The target is the antibiotic biosynthesis monooxygenase of Epibacterium ulvae.

Target sequence: MVKEAAIISLFPVEEFFGELLTLIESMLDKTRTFEGCEQACLMRSDDPAEVVIFTLWSSAEAYQTYVDWRIESGGLLTVQGMIEQDIKIKSYQVVA

Starting nanobody, numbered sequentially along the chain: EVQLVESGGGLVQAGGSLRLSCVASGITLSDEAMAWYRQPPGNERDWVATIFGGKTLYADSVKGRFTVSRDNAKNTLYLQMNSLEPEDTATYYCWDFEEEIWGQGTLVTVSS

In silico complex, binder last:
Amino acid sequence: MVKEAAIISLFPVEEFFGELLTLIESMLDKTRTFEGCEQACLMRSDDPAEVVIFTLWSSAEAYQTYVDWRIESGGLLTVQGMIEQDIKIKSYQVVA
Amino acid sequence: EVQLVESGGGLVQAGGSLRLSCVASGITLSDEAMAWYRQPPGNERDWVATIFGGKTLYADSVKGRFTVSRDNAKNTLYLQMNSLEPEDTATYYCWDFEEEIWGQGTLVTVSS
């Protein structure tokens, strides 16, 4: 079974960097319990400021089911006030 | 059960003011990160304002006209809207970040 990985990049408003991390971590609690989620990592870089979310899924279908669910609940729209650029999202098939 | 109930919407003339309320039940708002969003007719839901701890942040389109606040004794989030313009016409929703829930919305119509 080919696993799927997703990388999400967020570009925080400086004033809300810590608050964004806190809220994303809370959202990942639900992500980690979702069927097929194998790993979720919240990462940061300070120069330039960036928050990165890595998630690993048992299959592309598991990832797509999670994406559909997250969109229905409002998705990452709800962090708009804490970011200053459009969110970058890309998914990958795991080869090794 | 956690619920958010918005109220205070209505019809108002341009230049007027309204105060929206979002009453929470099932949670205590004092430490919650909360936001106001709005959905203009036929459009996507847009962010308006966020309150988290002692910090507030506003969309550029409402800065200086809108003020978010909360009253912990009443477990209520407020949005004070001044100098209303026709483009402020929308259904306004409150959002709780930790519970990841929306209220049902309250309609604001601004006429010229």
């Amino acid at each position: 079974m080919v696993k799927e990985a997703a990388i999400i990049s967020l570009f925080p408003v400086e004033e809300f960097f810590g608050e964004l991390l806190t809220l994303i971590e809370s959202m990942l609690d639900k992500t980690r319990t979702f069927e097929g989620c194998e790993q979720a990592c919240l990462m940061r870089s300070d120069d330039p400021a960036e928050v990165v979310i890595f998630t690993l899924w048992s299959s592309a279908e598991a990832y797509q089911t999670y994406v559909d669910w997250r969109i229905e609940s409002g998705g990452l729209l709800t962090v708009q006030g804490m970011i200053e650029q459009d969110i970058k999202i890309k998914s990958y098939q795991v080869v090794a | 059960e956690v619920q958010l109930v918005e109220s205070g919407g209505g019809l108002v003339q341009a230049g007027g003011s309204l105060r929206l309320s979002c009453v929470a039940s099932g949670i205590t708002l004092s430490d919650e990160a909360m936001a106001w969003y709005r959905q203009p007719p036929g459009n996507e839901r847009d962010w308006v304002a966020t309150i988290f701890g002692g910090k507030t942040l506003y969309a550029d389109s409402v800065k200086g006209r809108f003020t978010v606040s909360r009253d912990n004794a009443k477990n209520t989030l407020y949005l004070q809207m001044n100098s209303l313009e026709p483009e402020d016409t929308a259904t306004y929703y409150c959002w709780d970040f930790e519970e990841e829930i929306w209220g049902q919305g309250t309609l604001v119509t601004v006429s010229s």

Every structure and outcome here is a prediction, with no measured affinity behind it.

The first mutant combines A33E in the binder's CDR1 with E100R in CDR3, and it is predicted to be strongly deleterious. A33 only grazes the target's L23, while E100 forms salt bridges with the target's K30 and R70. The mutant has no reliable bound model. An arginine facing positive charges could be repelled, and a glutamate beside a leucine could be hard to bury, but we cannot separate these effects.

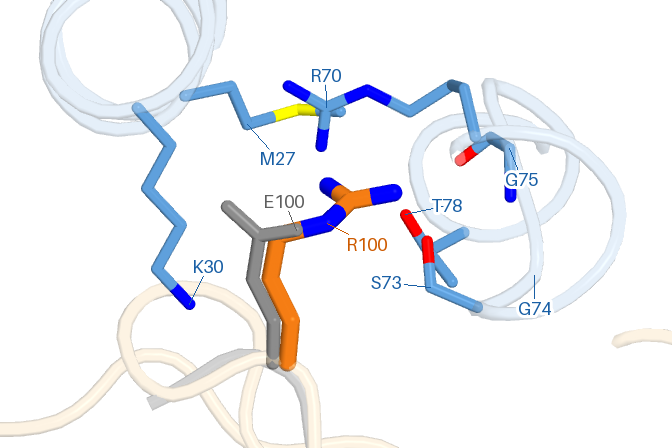
E100R is overlaid on the earlier pose near the target's K30 and R70, with the old side chain gray, the new one orange and target residues blue. The close-ups each come from a single predicted structure, whose polar contacts are dashed; the text follows the consensus of the predictions, so the two can differ.

W95S, in CDR3, comes out far behind the starting design in the prediction. The tryptophan rests against the target's T78, and with serine the complex cannot be modelled with confidence. Presumably so small a side chain leaves a gap where the broad ring sits.

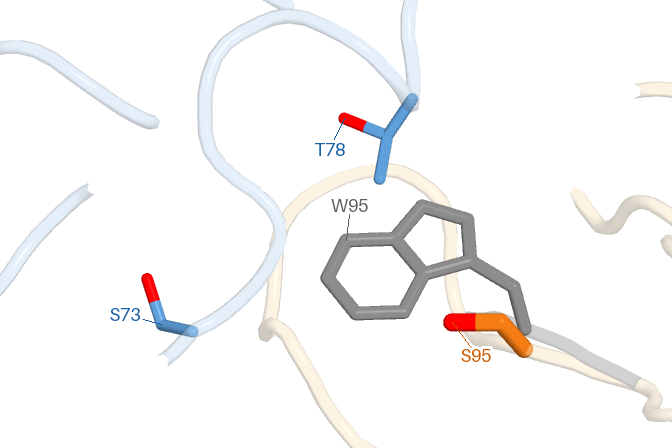
W95S is superimposed on the earlier pose, beside the target's S73 and T78.

F52W, in CDR2, is predicted to diminish binding sharply. F52 lies along a target helix, touching E19, T22 and L23. Tryptophan yields no dependable pose. It is still aromatic, so the likely difficulty is the size or shape of its larger ring.

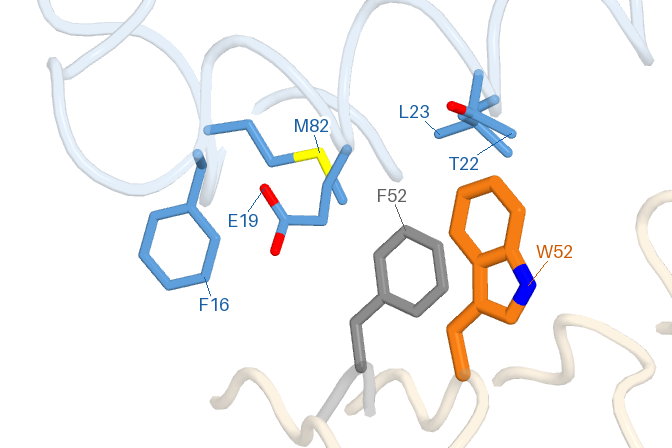
F52W is shown with the target's F16, E19, T22, L23 and M82.

For F97Y, in CDR3, the predicted effect is neutral. Tyrosine keeps the phenylalanine's contacts with the target's L23 and T78 and adds a hydrogen bond to the T78 backbone, while the binder's W95 picks up the target's G75. Why no gain? Perhaps the new bond merely repays the cost of taking a hydroxyl out of water. We keep F97.

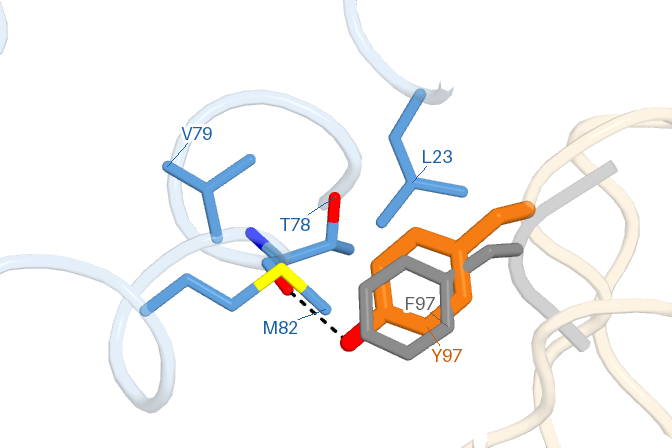
F97Y appears among the target's L23, T78, V79 and M82.

With L57F, in CDR2, the predicted effect is strongly negative. Leucine nestles against the target's F16 and M82, so a larger hydrophobic group might seem a natural fit. Yet no convincing complex emerges, which suggests that a rigid ring is awkward here.

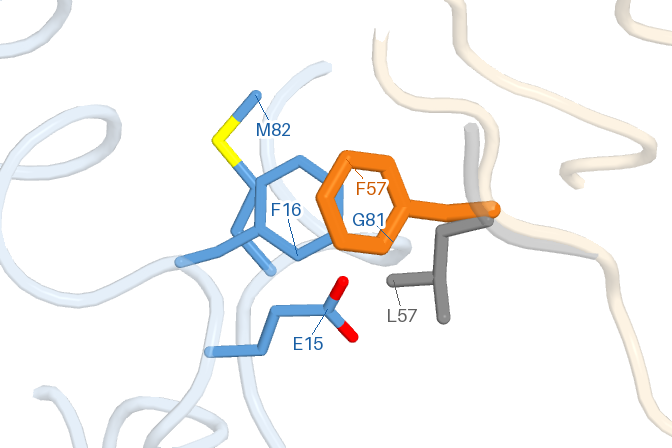
L57F is placed on the earlier pose near the target's F16, G81 and M82.

L57Y is also predicted to be highly deleterious. Again we give up leucine's contacts with the target's F16 and M82, and again the binding mode becomes uncertain. Adding a hydroxyl does not rescue the ring, consistent with a problem of shape.

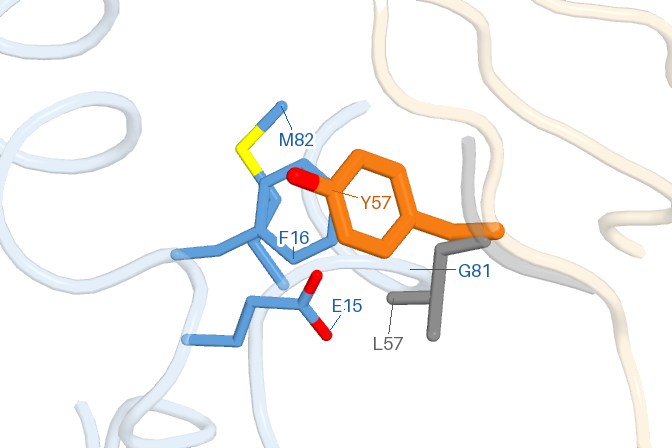
L57Y is overlaid on the earlier pose alongside the target's E15, F16 and M82.

K55M, also in CDR2, falls far behind in the prediction. The lysine touches the target's F16, forms a salt bridge with E19 and donates a hydrogen bond to the backbone of E15. Methionine offers a similar greasy stem but can make neither polar interaction, and the mutant has no trustworthy pose. The charged tip probably helps anchor this loop.

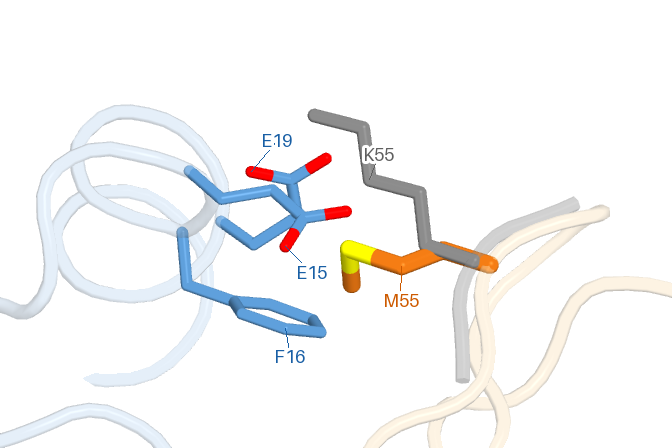
K55M is superimposed on the earlier pose by the target's E15, F16 and E19.

L57R is predicted to boost binding. Where leucine touches the target's F16 and M82, arginine lies against V13, F16 and G81 and hydrogen-bonds to the backbone of G81 and I83. Its flexible stem seems to preserve nonpolar contact while its guanidinium group reaches backbone carbonyls. Notice that a charged residue can be useful without a salt bridge. This mutant replaces the starting design as the incumbent.

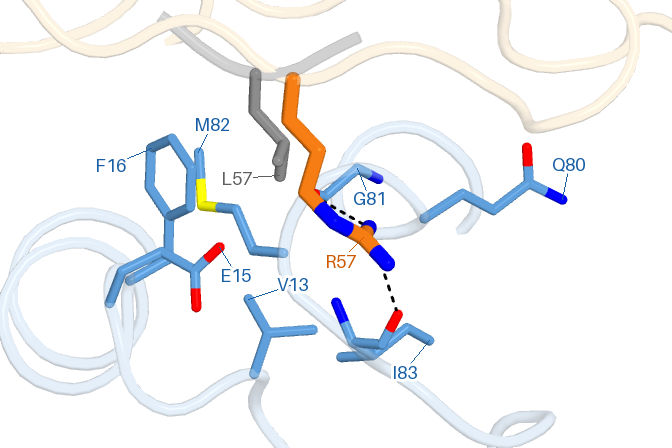
L57R is shown with the target's V13, F16, G81, M82 and I83.

Pairing T50V with R57P, both in CDR2, puts the mutant far behind the incumbent in the prediction. T50 only brushes the target's G81 and M82, whereas R57 bonds to the backbone of G81 and I83. No credible pose remains. Proline cannot donate those bonds and may distort the binder's backbone, though the valine could share the blame.

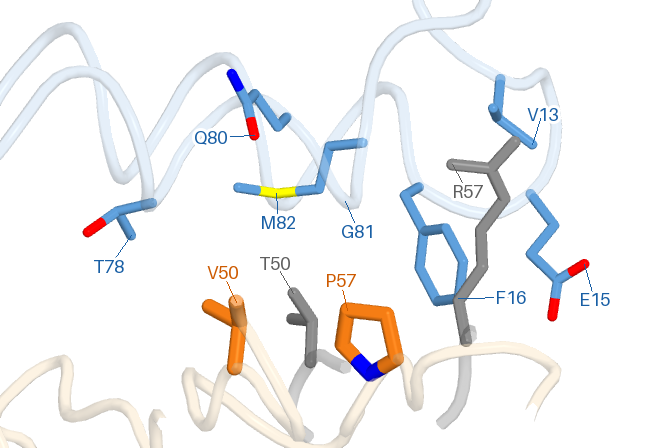
R57P and T50V appear near the target's F16, G81 and M82.

The combination of R57M and E100Y is predicted to be deleterious. Methionine touches the target's F16 and M82, much as leucine does, without arginine's backbone bonds. Tyrosine trades the salt bridges to the target's K30 and R70 for packing against K30, W69 and R70 and a hydrogen bond to R70. Elsewhere, the binder's F52 gains contact with the target's T22, but its A33, F97 and W102 lose L23, M82 and T78, respectively. Either mutation could account for the decline.

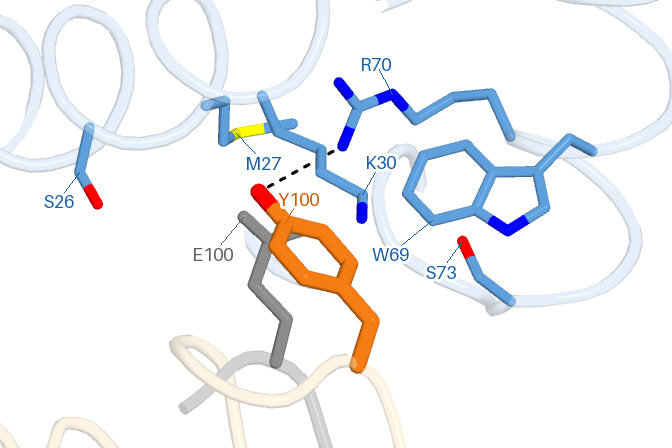
E100Y is drawn with the target's K30, W69 and R70.

R57K comes out behind the incumbent in the prediction. Lysine keeps the positive charge and still touches the target's F16 and G81, but it loses V13 and the backbone hydrogen bonds. So charge alone appears insufficient, and the reach and flat, branched tip of arginine probably matter.

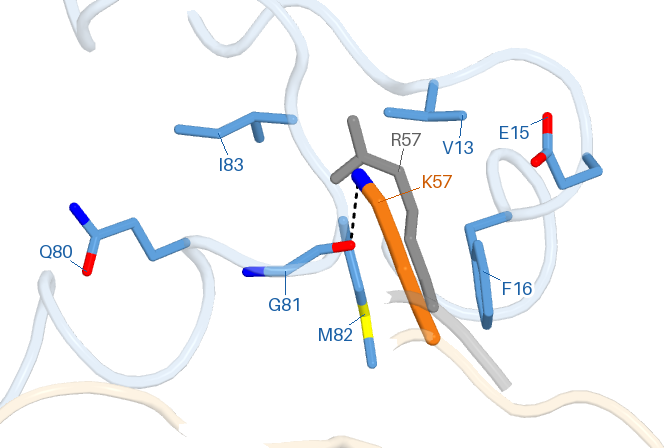
R57K is shown beside the target's V13, F16, G81 and I83.

The predicted effect of F52R is strongly negative. In the incumbent, F52 sits against the target's E19 and L23. Arginine might in principle pair with that glutamate, but the model finds no reliable way to dock the mutant. A long, charged chain is apparently a poor substitute for the compact ring.

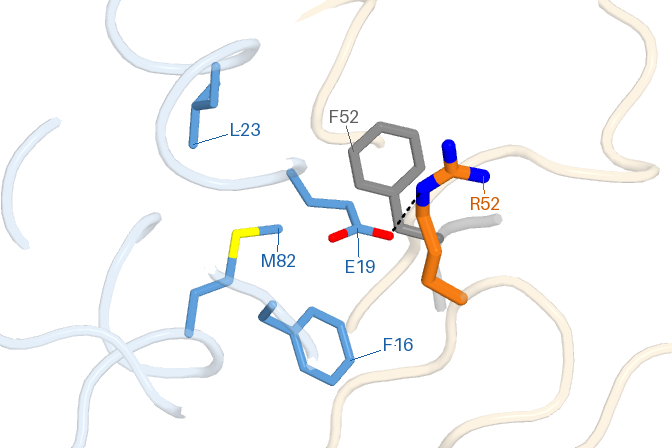
F52R appears with the target's F16, E19, L23 and M82.

G53N together with T56V, both in CDR2, is predicted to be beneficial. Neither original residue makes a lasting contact with the target. Asparagine now rests against the target's E19 and hydrogen-bonds to it, as suits an amide next to a carboxylate. Valine still makes no stable contact, and the binder's Y37 loses its packing against the target's L77. The new bond is a plausible explanation, but an indirect contribution from valine remains possible. Both mutations enter the incumbent.

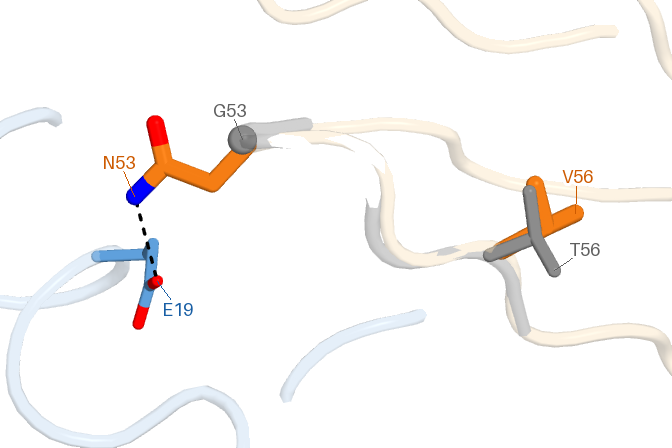
G53N and T56V are shown with the target's E19.

R57I is predicted to diminish binding severely. Isoleucine retains only the target's F16, giving up V13, G81 and the bond to the G81 backbone. The binder's Y37 regains the target's L77, but K55 loses its bond to the target's E15, E100 its salt bridge to K30, and W102 its contact with T78. A short, branched side chain here seems to unsettle distant parts of the interface too.

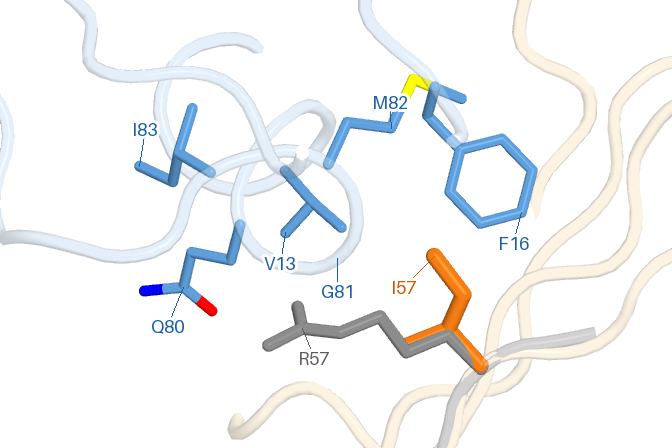
R57I is drawn near the target's V13, F16 and G81.

E98F, in CDR3, comes out ahead in the prediction. The glutamate hardly reaches the target's K30, whereas phenylalanine settles against T22, L23 and S26, probably covering helix surface that a carboxylate cannot use well. Its neighbours adjust: the binder's A33 and F52 let go of the target's L23, F52 gains F16, and W102 loses a hydrogen bond to the backbone of the target's S73. The net effect is favorable, and F98 joins the incumbent.

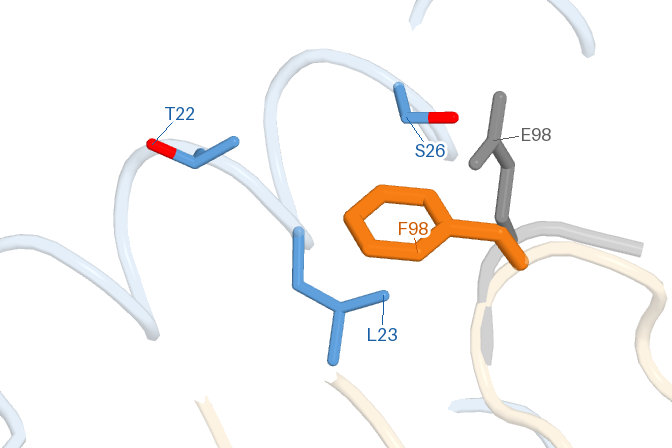
E98F is shown with the target's T22, L23 and S26.

F52S is predicted to be deleterious. Phenylalanine now contacts the target's F16, E19 and M82, while serine only skims F16 and E19. The binder's N53 also loses its packing against E19, and W95 its hydrogen bond to the target's T78, although W102 recovers its bond to S73. Taken with tryptophan and arginine, this suggests that the site prefers a hydrophobic side chain of about phenylalanine's size. We keep F52.

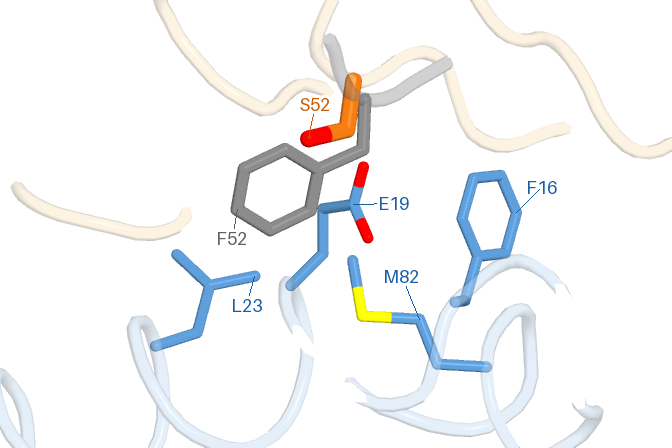
F52S appears beside the target's F16, E19, L23 and M82.

The best design overall therefore carries G53N, T56V, L57R and E98F. It comes out far ahead of the starting nanobody in the prediction, and its interface is modelled with confidence.

Final sequence: EVQLVESGGGLVQAGGSLRLSCVASGITLSDEAMAWYRQPPGNERDWVATIFNGKVRYADSVKGRFTVSRDNAKNTLYLQMNSLEPEDTATYYCWDFFEEIWGQGTLVTVSS

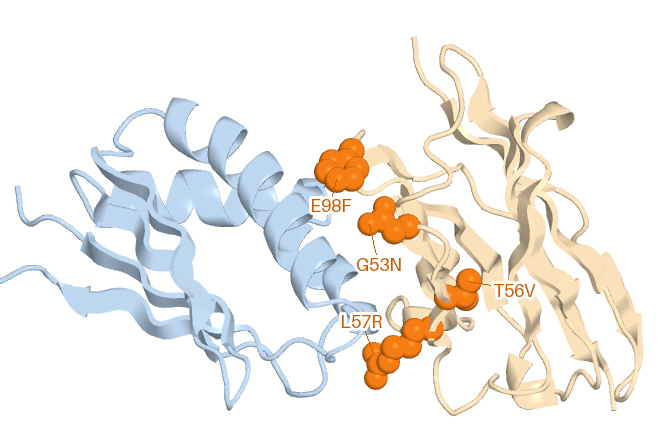
The whole final complex is shown with the target pale blue, the binder pale orange and the side chains that differ from the start as orange spheres.

So what does this target want from a binder? The predictions favor aromatic cover over its helices: F52 against the target's F16, E19 and M82, F98 against T22, L23 and S26, and W95 against T78. Position 97 accepts phenylalanine or tyrosine against the target's L23 and T78. The framework contributes as well, with Y37 and W102 on the target's T78 and W47 on Q80 and G81, although these positions are untested.

Around that surface, the predictions favor well-placed polar groups. Arginine at 57 reaches the backbone of the target's G81 and I83, and lysine at 55 engages its E15 backbone and E19. Asparagine at 53 also meets E19, and glutamate at 100 complements the target's K30 and R70, though neither position is varied on its own.

The predictions argue against shrinking W95 to serine, removing the charged tip of K55, or exchanging F52 for something larger, much smaller or charged. At 57 they disfavor aromatic rings and isoleucine most clearly, and even lysine falls short of arginine's predicted fit to the target's backbone.